Designing a nanobody against a carrier domain-containing protein

How does a binder cover a surface where hydrocarbon and charge lie side by side? Burying nonpolar atoms is generally favorable, but taking water away from a charged group costs energy unless a suitable partner replaces it. The target here, a carrier domain-containing protein from Alphaproteobacteria, poses this problem with a largely helical site where isoleucine, valine, leucine and alanine lie among acidic residues and lysines.

Target sequence: MSPDTEEKLKEIFSIVLDQPETVDFDGLRRINCPKWDSLATVSLVAAVESEFGLEFSTEQRERFTSYQSVSLLITELAS

Starting nanobody: QVQLVESGGGLVQAGGSLRLSCAASESISSFLYVGWFRQAPGPEREFVATILVRNGKTYYRNSVKGRFTISRDNAKNTVYLQMNNMKPEDTAVYYCAATNGLRYRDPESYDYWGQGTQVTVSS

Predicted complex (target, then binder):
């Protein structure tokens, strides 16, 4: 994943989850983030789709459980 | 498809106040930003104000900061623009717009637009 893509994904997570840009994104998971409720998941999916020009399947949306799982999903779609 | 319907435009004297409403056909929680743009003759649509729906944080064009207040009512799926101390240069067609993109000041980032409502400020 390119540095520009990684920076944009971090920005999406920071804005949607109301996190500082200095947060440990690699450790950021739905289970450890109280602000990551069901509405936040919908917003994350929509923002990623909008910023990257993607369209996720229902199965792919279920992978929105951590920063790393979304990063991996984007990397898979780029190959 | 999402529909946005503006209301509350009209004629107001300089120094007066006007409140615009934007009713959405679906929950505004389905958008990242919902906000207002305006278009006077000549220039392109310019950013006025927007709200980050998730947490309620608001952003304003510098020239309206302190005079205009954006707010929301989630139960009514409505976003408001309270415009106080209005000036003739505020005269424009005001548009409600919504986006899931991050560039909230850029009209090209907004995917959904209302029809516009005319606001005229007389001196």
């Amino acid at each position: 994943m390119s540095p520009d893509t990684e920076e944009k994904l971090k920005e999406i997570f920071s804005i949607v989850l109301d996190q500082p840009e200095t947060v440990d994104f690699d450790g950021l998971r739905r289970i450890n983030c109280p602000k990551w409720d069901s509405l936040a998941t919908v917003s994350l999916v929509a923002a990623v789709e909008s910023e990257f020009g993607l369209e996720f399947s229902t199965e792919q949306r279920e992978r929105f459980t951590s920063y790393q799982s979304v990063s991996l999903l984007i990397t898979e779609l780029a190959s | 498809q999402v529909q946005l319907v503006e209301s509350g435009g009209g004629l107001v004297q300089a120094g007066g106040s006007l409140r615009l409403s934007c009713a959405a056909s679906e929950s505004i929680s389905s958008f990242l930003y919902v906000g207002w743009f305006r278009q006077a003759p000549g220039p392109e649509r310019e950013f006025v104000a927007t709200i980050l729906v998730r947490n309620g944080k608001t952003y304003y064009r510098n020239s309206v900061k302190g005079r205009f207040t954006i707010s929301r009512d989630n139960a009514k799926n409505t976003v408001y623009l309270q415009m106080n101390n209005m000036k003739p240069e505020d005269t424009a067609v005001y548009y409600c717009a919504a986006t899931n993109g991050l560039r909230y000041r850029d009209p090209e980032s907004y995917d959904y637009w209302g029809q516009g409502t005319q606001v005229t400020v007389s001196s």

Residues are numbered sequentially along each chain, without an antibody numbering scheme, and the nanobody's binding loops are called CDR1, CDR2 and CDR3. Each candidate is made from, and compared with, the parent sequence, meaning the best design so far. Every structure and every change in binding described here is a prediction, and none is a measurement.

1. The candidate has phenylalanine in place of Leu102, in CDR3. The leucine rests against the target's Glu11, Ile12, Ile15 and Glu51, with a backbone hydrogen bond to Glu51. This variant is expected to be a far weaker binder, and it cannot be placed reliably on the target. A broad, rigid ring may fit poorly where a branched side chain sits.

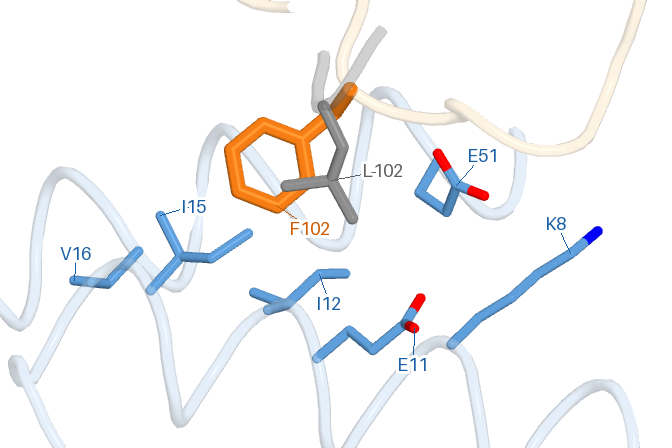
Phenylalanine in place of Leu102, with the old side chain gray, the new one orange, and target Lys8, Glu11, Ile12, Ile15, Val16 and Glu51 blue. Only one of the repeated predictions is pictured each time, with dashes for its possible hydrogen bonds; the text goes by what most predictions agree on, which may be fewer bonds.

2. Proline stands in place of Tyr104, a CDR3 residue with no lasting target contact. In silico, the candidate performs about as well as the parent sequence, which is retained. Proline also stays clear of the target, although the binder's Arg54 gains contact with target Val16. The tyrosine ring seems to contribute little.

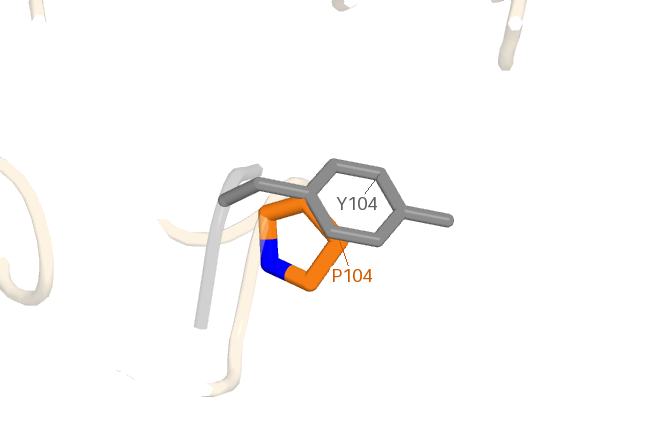
Proline in place of Tyr104, with no target residue near enough to draw.

3. In CDR2, proline is put in place of Leu52, which lies against target Ile15. Predicted binding is essentially unchanged, and the substitution is not kept. Proline only grazes Ile15, but the binder's Leu32 and Tyr33 now settle against that residue, and its Arg54 meets target Val16. These neighbors may make up for the lost packing.

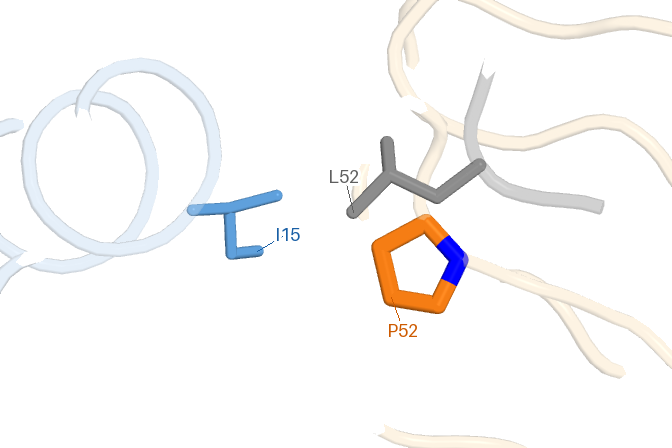
Proline in place of Leu52, beside target Ile15.

4. This candidate carries phenylalanine in place of Tyr33, a CDR1 residue that only brushes target Ile15. It underperforms the parent sequence in silico and has no dependable binding pose. Only a hydroxyl group is removed, and the faint target contact does not explain why that matters.

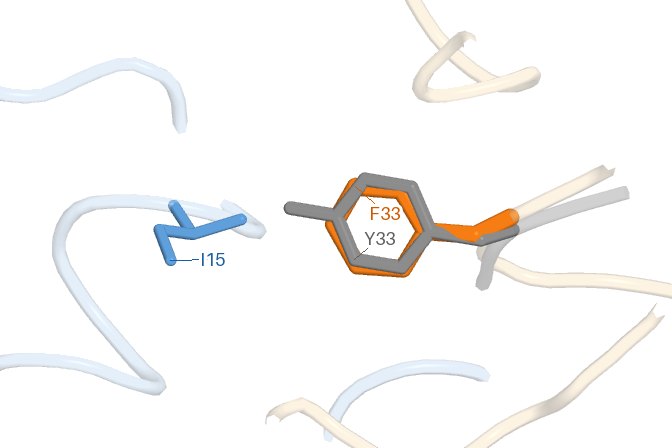
Phenylalanine in place of Tyr33, beside target Ile15.

5. Arginine in place of Leu102 brings a positive charge to the CDR3 position that contacts target Glu11, Ile12, Ile15 and Glu51. The candidate is expected to be a weaker binder. No convincing complex emerges, so no salt bridge can be claimed. Any attraction to the glutamates apparently fails to repay the loss of leucine's nonpolar fit.

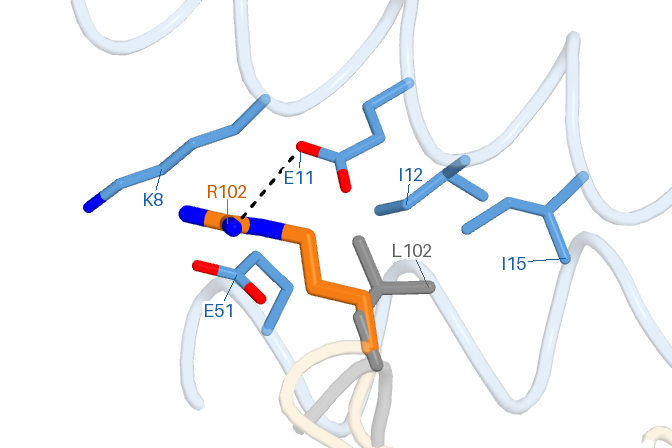
Arginine in place of Leu102, among target Lys8, Glu11, Ile12, Ile15 and Glu51.

6. Tyrosine in place of Leu102 offers the same target isoleucines and glutamates a ring with a polar tip. In silico it underperforms by a wide margin, and its placement is uncertain. As with phenylalanine, the likely difficulty is shape, which the added hydroxyl does not remedy.

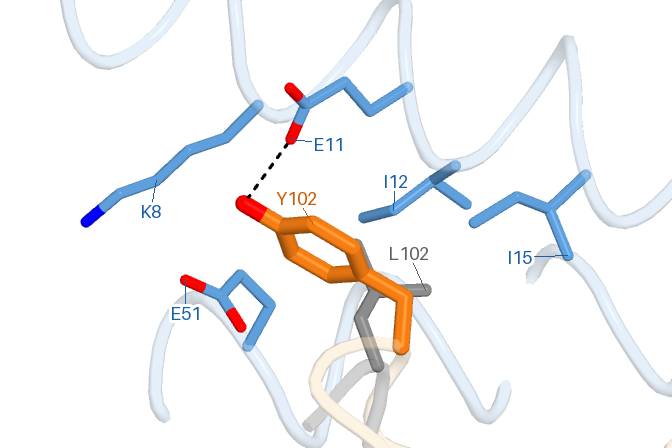
Tyrosine in place of Leu102, among target Lys8, Glu11, Ile12, Ile15 and Glu51.

7. Two substitutions come together: histidine in place of Tyr33, which skims target Ile15, and valine in place of Leu102, which contacts target Glu11, Ile12, Ile15 and Glu51. A much weaker binder is expected, and no trustworthy pose is found. Valine may be too short to fill leucine's space, but its effect cannot be separated from that of the histidine.

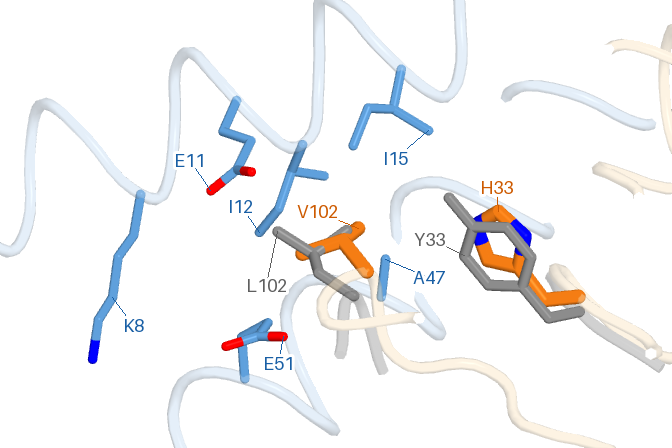
Valine in place of Leu102 and histidine in place of Tyr33, with target Lys8, Glu11, Ile12, Ile15, Ala47 and Glu51.

8. The candidate has isoleucine in place of Arg54, in CDR2. On the target, the arginine forms a salt bridge with Asp37, hydrogen-bonds to the Lys35 backbone and leans on Ala40. The variant outperforms the starting design in silico and becomes the parent sequence. Ile54 packs against target Val16 and Ala40, while the binder's Gly101 gains a backbone hydrogen bond to target Ser50. Polar bonds at a surface compete with water, so covering this nonpolar patch is plausibly worth more than the bonds given up.

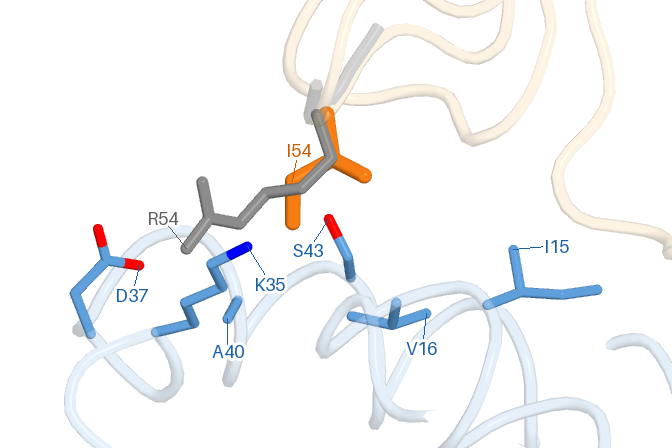
Isoleucine in place of Arg54, with target Ile15, Val16, Lys35, Asp37, Ala40 and Ser43.

9. Asparagine is put in place of Tyr33, which still makes only glancing contact with target Ile15. This candidate is expected to be a far weaker binder, with no well-defined position on the target. Since phenylalanine also fares poorly, the whole tyrosine may help support the binding loops, though the target contacts cannot establish this.

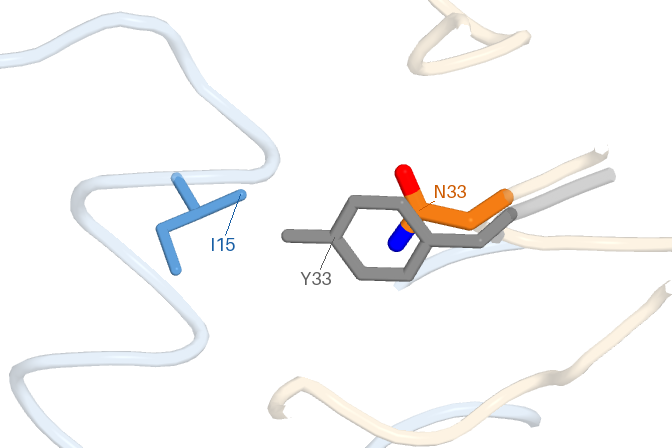
Asparagine in place of Tyr33, beside target Ile15.

10. Arginine in place of Ile54 is paired with alanine in place of Asp111. The isoleucine covers target Val16 and Ala40, while the aspartate, in CDR3, has no persistent target contact. The pair underperforms in silico. Arg54 forms a salt bridge with target Asp37, touches Val16 and hydrogen-bonds to the Val16 and Lys35 backbones, and Ala111 finds no steady partner. The binder's Leu32 gains contact with target Ile15, but its Ser29 leaves target Leu39 and its Gly101 loses the bond to target Ser50. The result agrees with candidate 8, although the alanine may contribute.

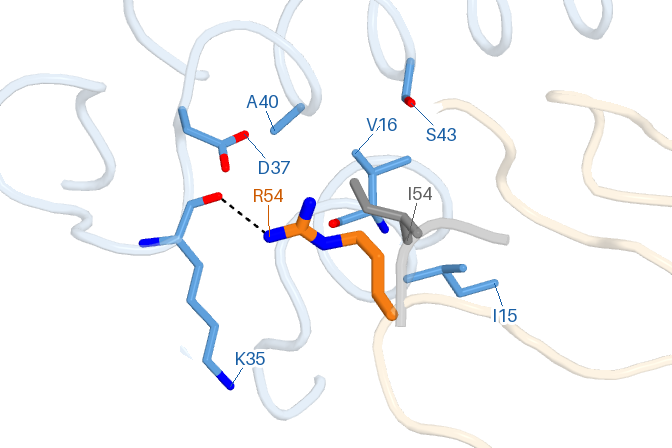
Arginine in place of Ile54, with target Ile15, Val16, Lys35, Asp37, Ala40 and Ser43.

11. In CDR1, phenylalanine stands in place of Ser29, which touches target Leu39. The candidate is expected to be a stronger binder, so Phe29 joins Ile54 in the parent sequence. The partner is still Leu39, but a large nonpolar ring probably covers it more effectively than a small polar side chain can.

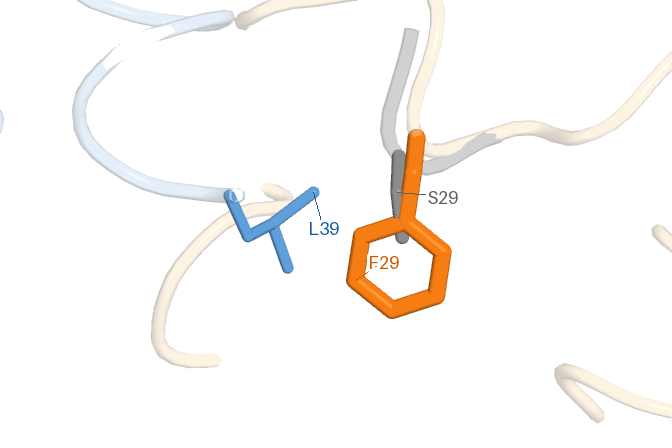
Phenylalanine in place of Ser29, beside target Leu39.

12. Tyrosine is put in place of Ile54, which now rests on target Leu39 and Ala40. The variant underperforms heavily in silico and cannot be positioned with confidence. The ring is probably too bulky here, even though an aromatic residue suits position 29, which shares Leu39 as a partner.

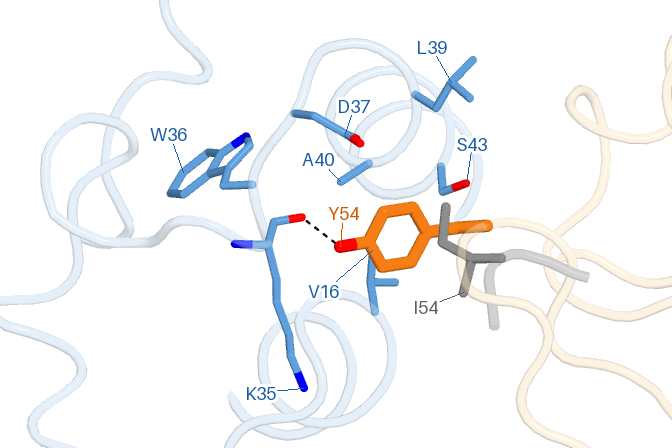
Tyrosine in place of Ile54, with target Val16, Lys35, Trp36, Asp37, Leu39, Ala40 and Ser43.

13. This candidate carries glutamine in place of Leu102, which in the parent sequence contacts target Glu11, Ile12 and Glu51 and keeps its backbone bond to Glu51. It is expected to be a much weaker binder, and its pose is unresolved. Glutamine is near leucine in size but ends in a polar amide, which suggests that nonpolar character matters here along with shape.

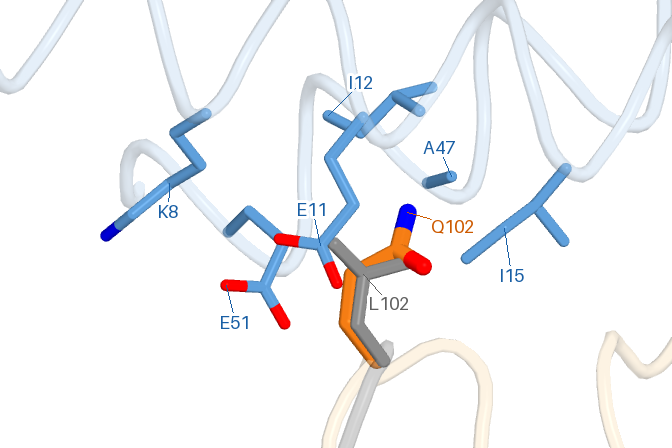
Glutamine in place of Leu102, laid onto the earlier design's pose, with target Lys8, Glu11, Ile12, Ile15, Ala47 and Glu51.

14. Arginine in place of Ile54 and alanine in place of Asp111 now appear alongside Phe29. The isoleucine lies on target Leu39 and Ala40, and the aspartate has no steady partner on the target. In silico the candidate greatly underperforms. Arg54 recovers its original contacts with target Lys35, Asp37 and Ala40 but does not pack against Leu39, and Ala111 makes no lasting contact. Lost nonpolar packing is a plausible cause, though the two substitutions again cannot be separated.

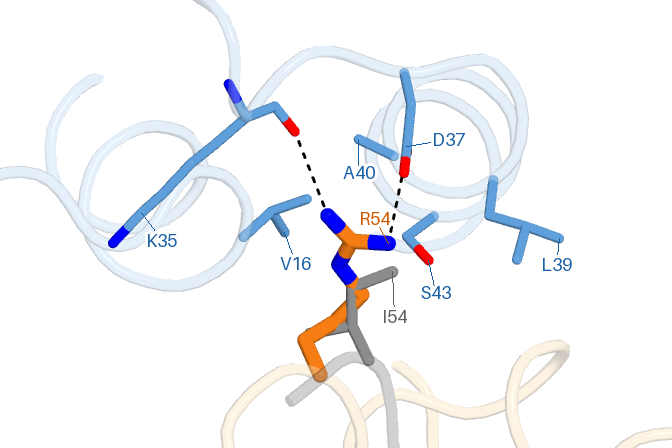
Arginine in place of Ile54, with target Val16, Lys35, Asp37, Leu39, Ala40 and Ser43.

15. Threonine stands in place of Leu32, a CDR1 residue in light contact with target Val16 and Ala47. A far weaker binder is expected, with no reliable arrangement of the complex. Such slight contacts do not account for so large a loss. The leucine may help shape its loop in a way the shorter, more polar threonine cannot.

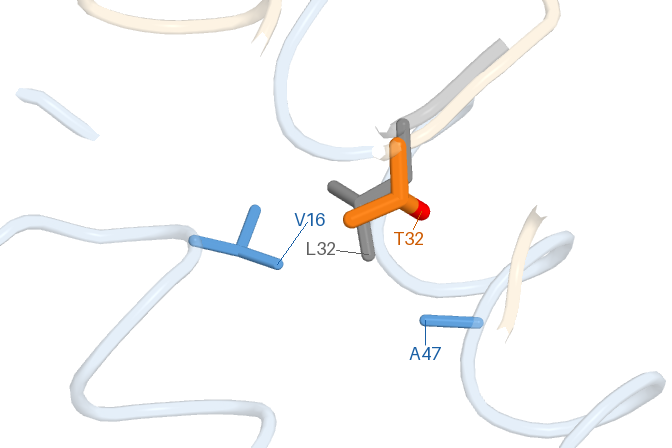
Threonine in place of Leu32, with target Val16 and Ala47.

16. Valine in place of Ile54 removes one carbon from the side chain that meets target Leu39 and Ala40. The candidate roughly matches the parent sequence in silico, and isoleucine stays. Val54 touches target Val16, Leu39, Ala40 and Ser43, so either compact, branched hydrocarbon seems to fit this patch.

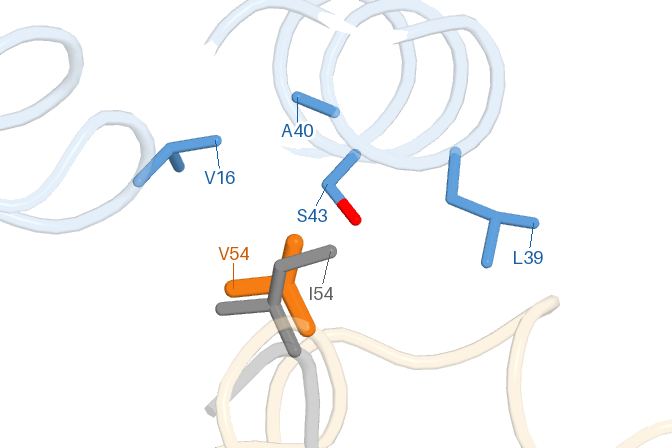
Valine in place of Ile54, with target Val16, Leu39, Ala40 and Ser43.

17. The candidate combines tyrosine in place of Asn55, in CDR2, with arginine in place of Gly101, in CDR3. The asparagine just reaches target Ile15, and the glycine now only brushes target Ser50 and Glu51. It outperforms the parent sequence in silico, and both substitutions are carried forward. Tyr55 lies against target Val16, Asp18 and Lys35 and hydrogen-bonds to the Val16 backbone. Arg101 runs along target Ser50 and Glu51, forming a salt bridge with the latter. Each turns a marginal contact into packing plus a polar bond, so either or both may supply the gain.

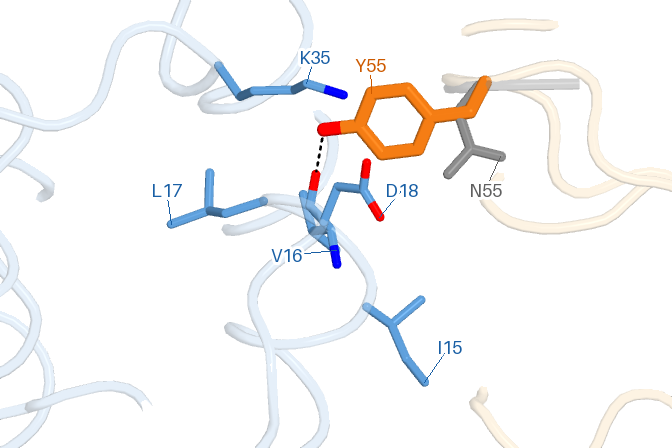
Tyrosine in place of Asn55, with target Ile15, Val16, Leu17, Asp18 and Lys35.

18. Lysine in place of Tyr55 comes with serine in place of Asp111. The tyrosine engages target Val16, Asp18 and Lys35, while the aspartate grazes target Ser50. This candidate is expected to be a far weaker binder and is set aside. Lys55 keeps only a contact with Asp18, without a salt bridge, and Ser111 has no steady target contact. Losing the ring and its hydrogen bond is a likely cause, but the serine may share responsibility.

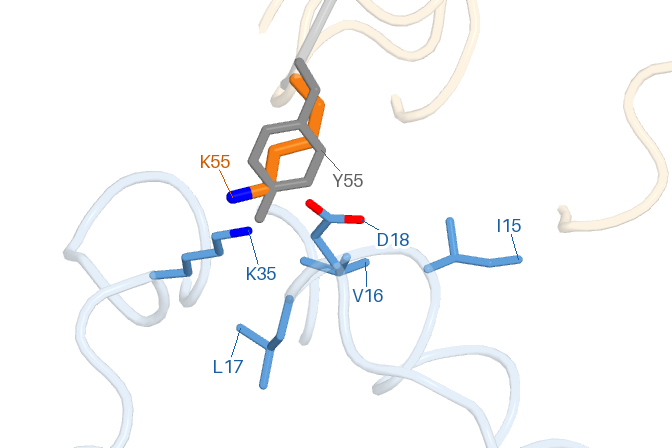
Lysine in place of Tyr55, with target Ile15, Val16, Leu17, Asp18 and Lys35.

The best design overall is candidate 17, which differs from the start by Phe29, Ile54, Tyr55 and Arg101. It is expected to be a far stronger binder than the starting nanobody, and its interface is predicted with confidence.

Final sequence: QVQLVESGGGLVQAGGSLRLSCAASESIFSFLYVGWFRQAPGPEREFVATILVIYGKTYYRNSVKGRFTISRDNAKNTVYLQMNNMKPEDTAVYYCAATNRLRYRDPESYDYWGQGTQVTVSS

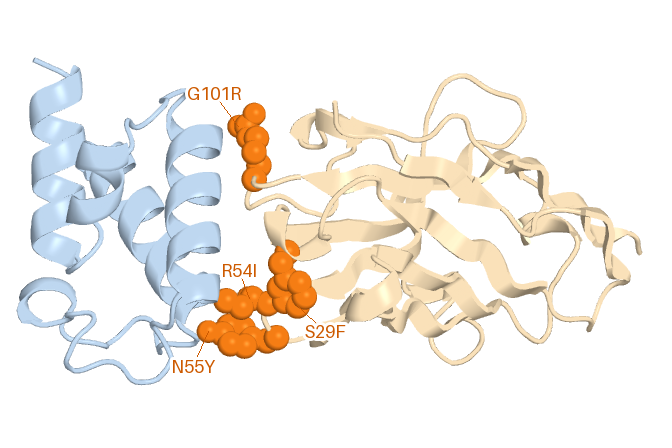
The whole final complex, with the target pale blue, the binder pale orange and the side chains that differ from the start as orange spheres.

Against this target, the predictions favor nonpolar side chains sized to each patch. Binder position 102 prefers leucine, set against target Glu11, Ile12 and Glu51. Position 54 suits isoleucine or valine over target Ala40, and position 29 suits phenylalanine over target Leu39. The binder's Leu52 and Asn100 add contacts with target Ile15 and Ala46, respectively.

Around this packing, the predictions favor the combination of Tyr55, bonded to the target's Val16 backbone, and Arg101, paired with target Glu51. The binder's Lys57 also forms a salt bridge with target Asp18, though no candidate tests its value.

The predictions argue against aromatic residues, arginine or glutamine at binder position 102, and against tyrosine or arginine at 54, even though arginine makes a salt bridge there. They also favor leaving the binder's Leu32 and Tyr33 alone, since replacing either weakens predicted binding despite their light contact with the target.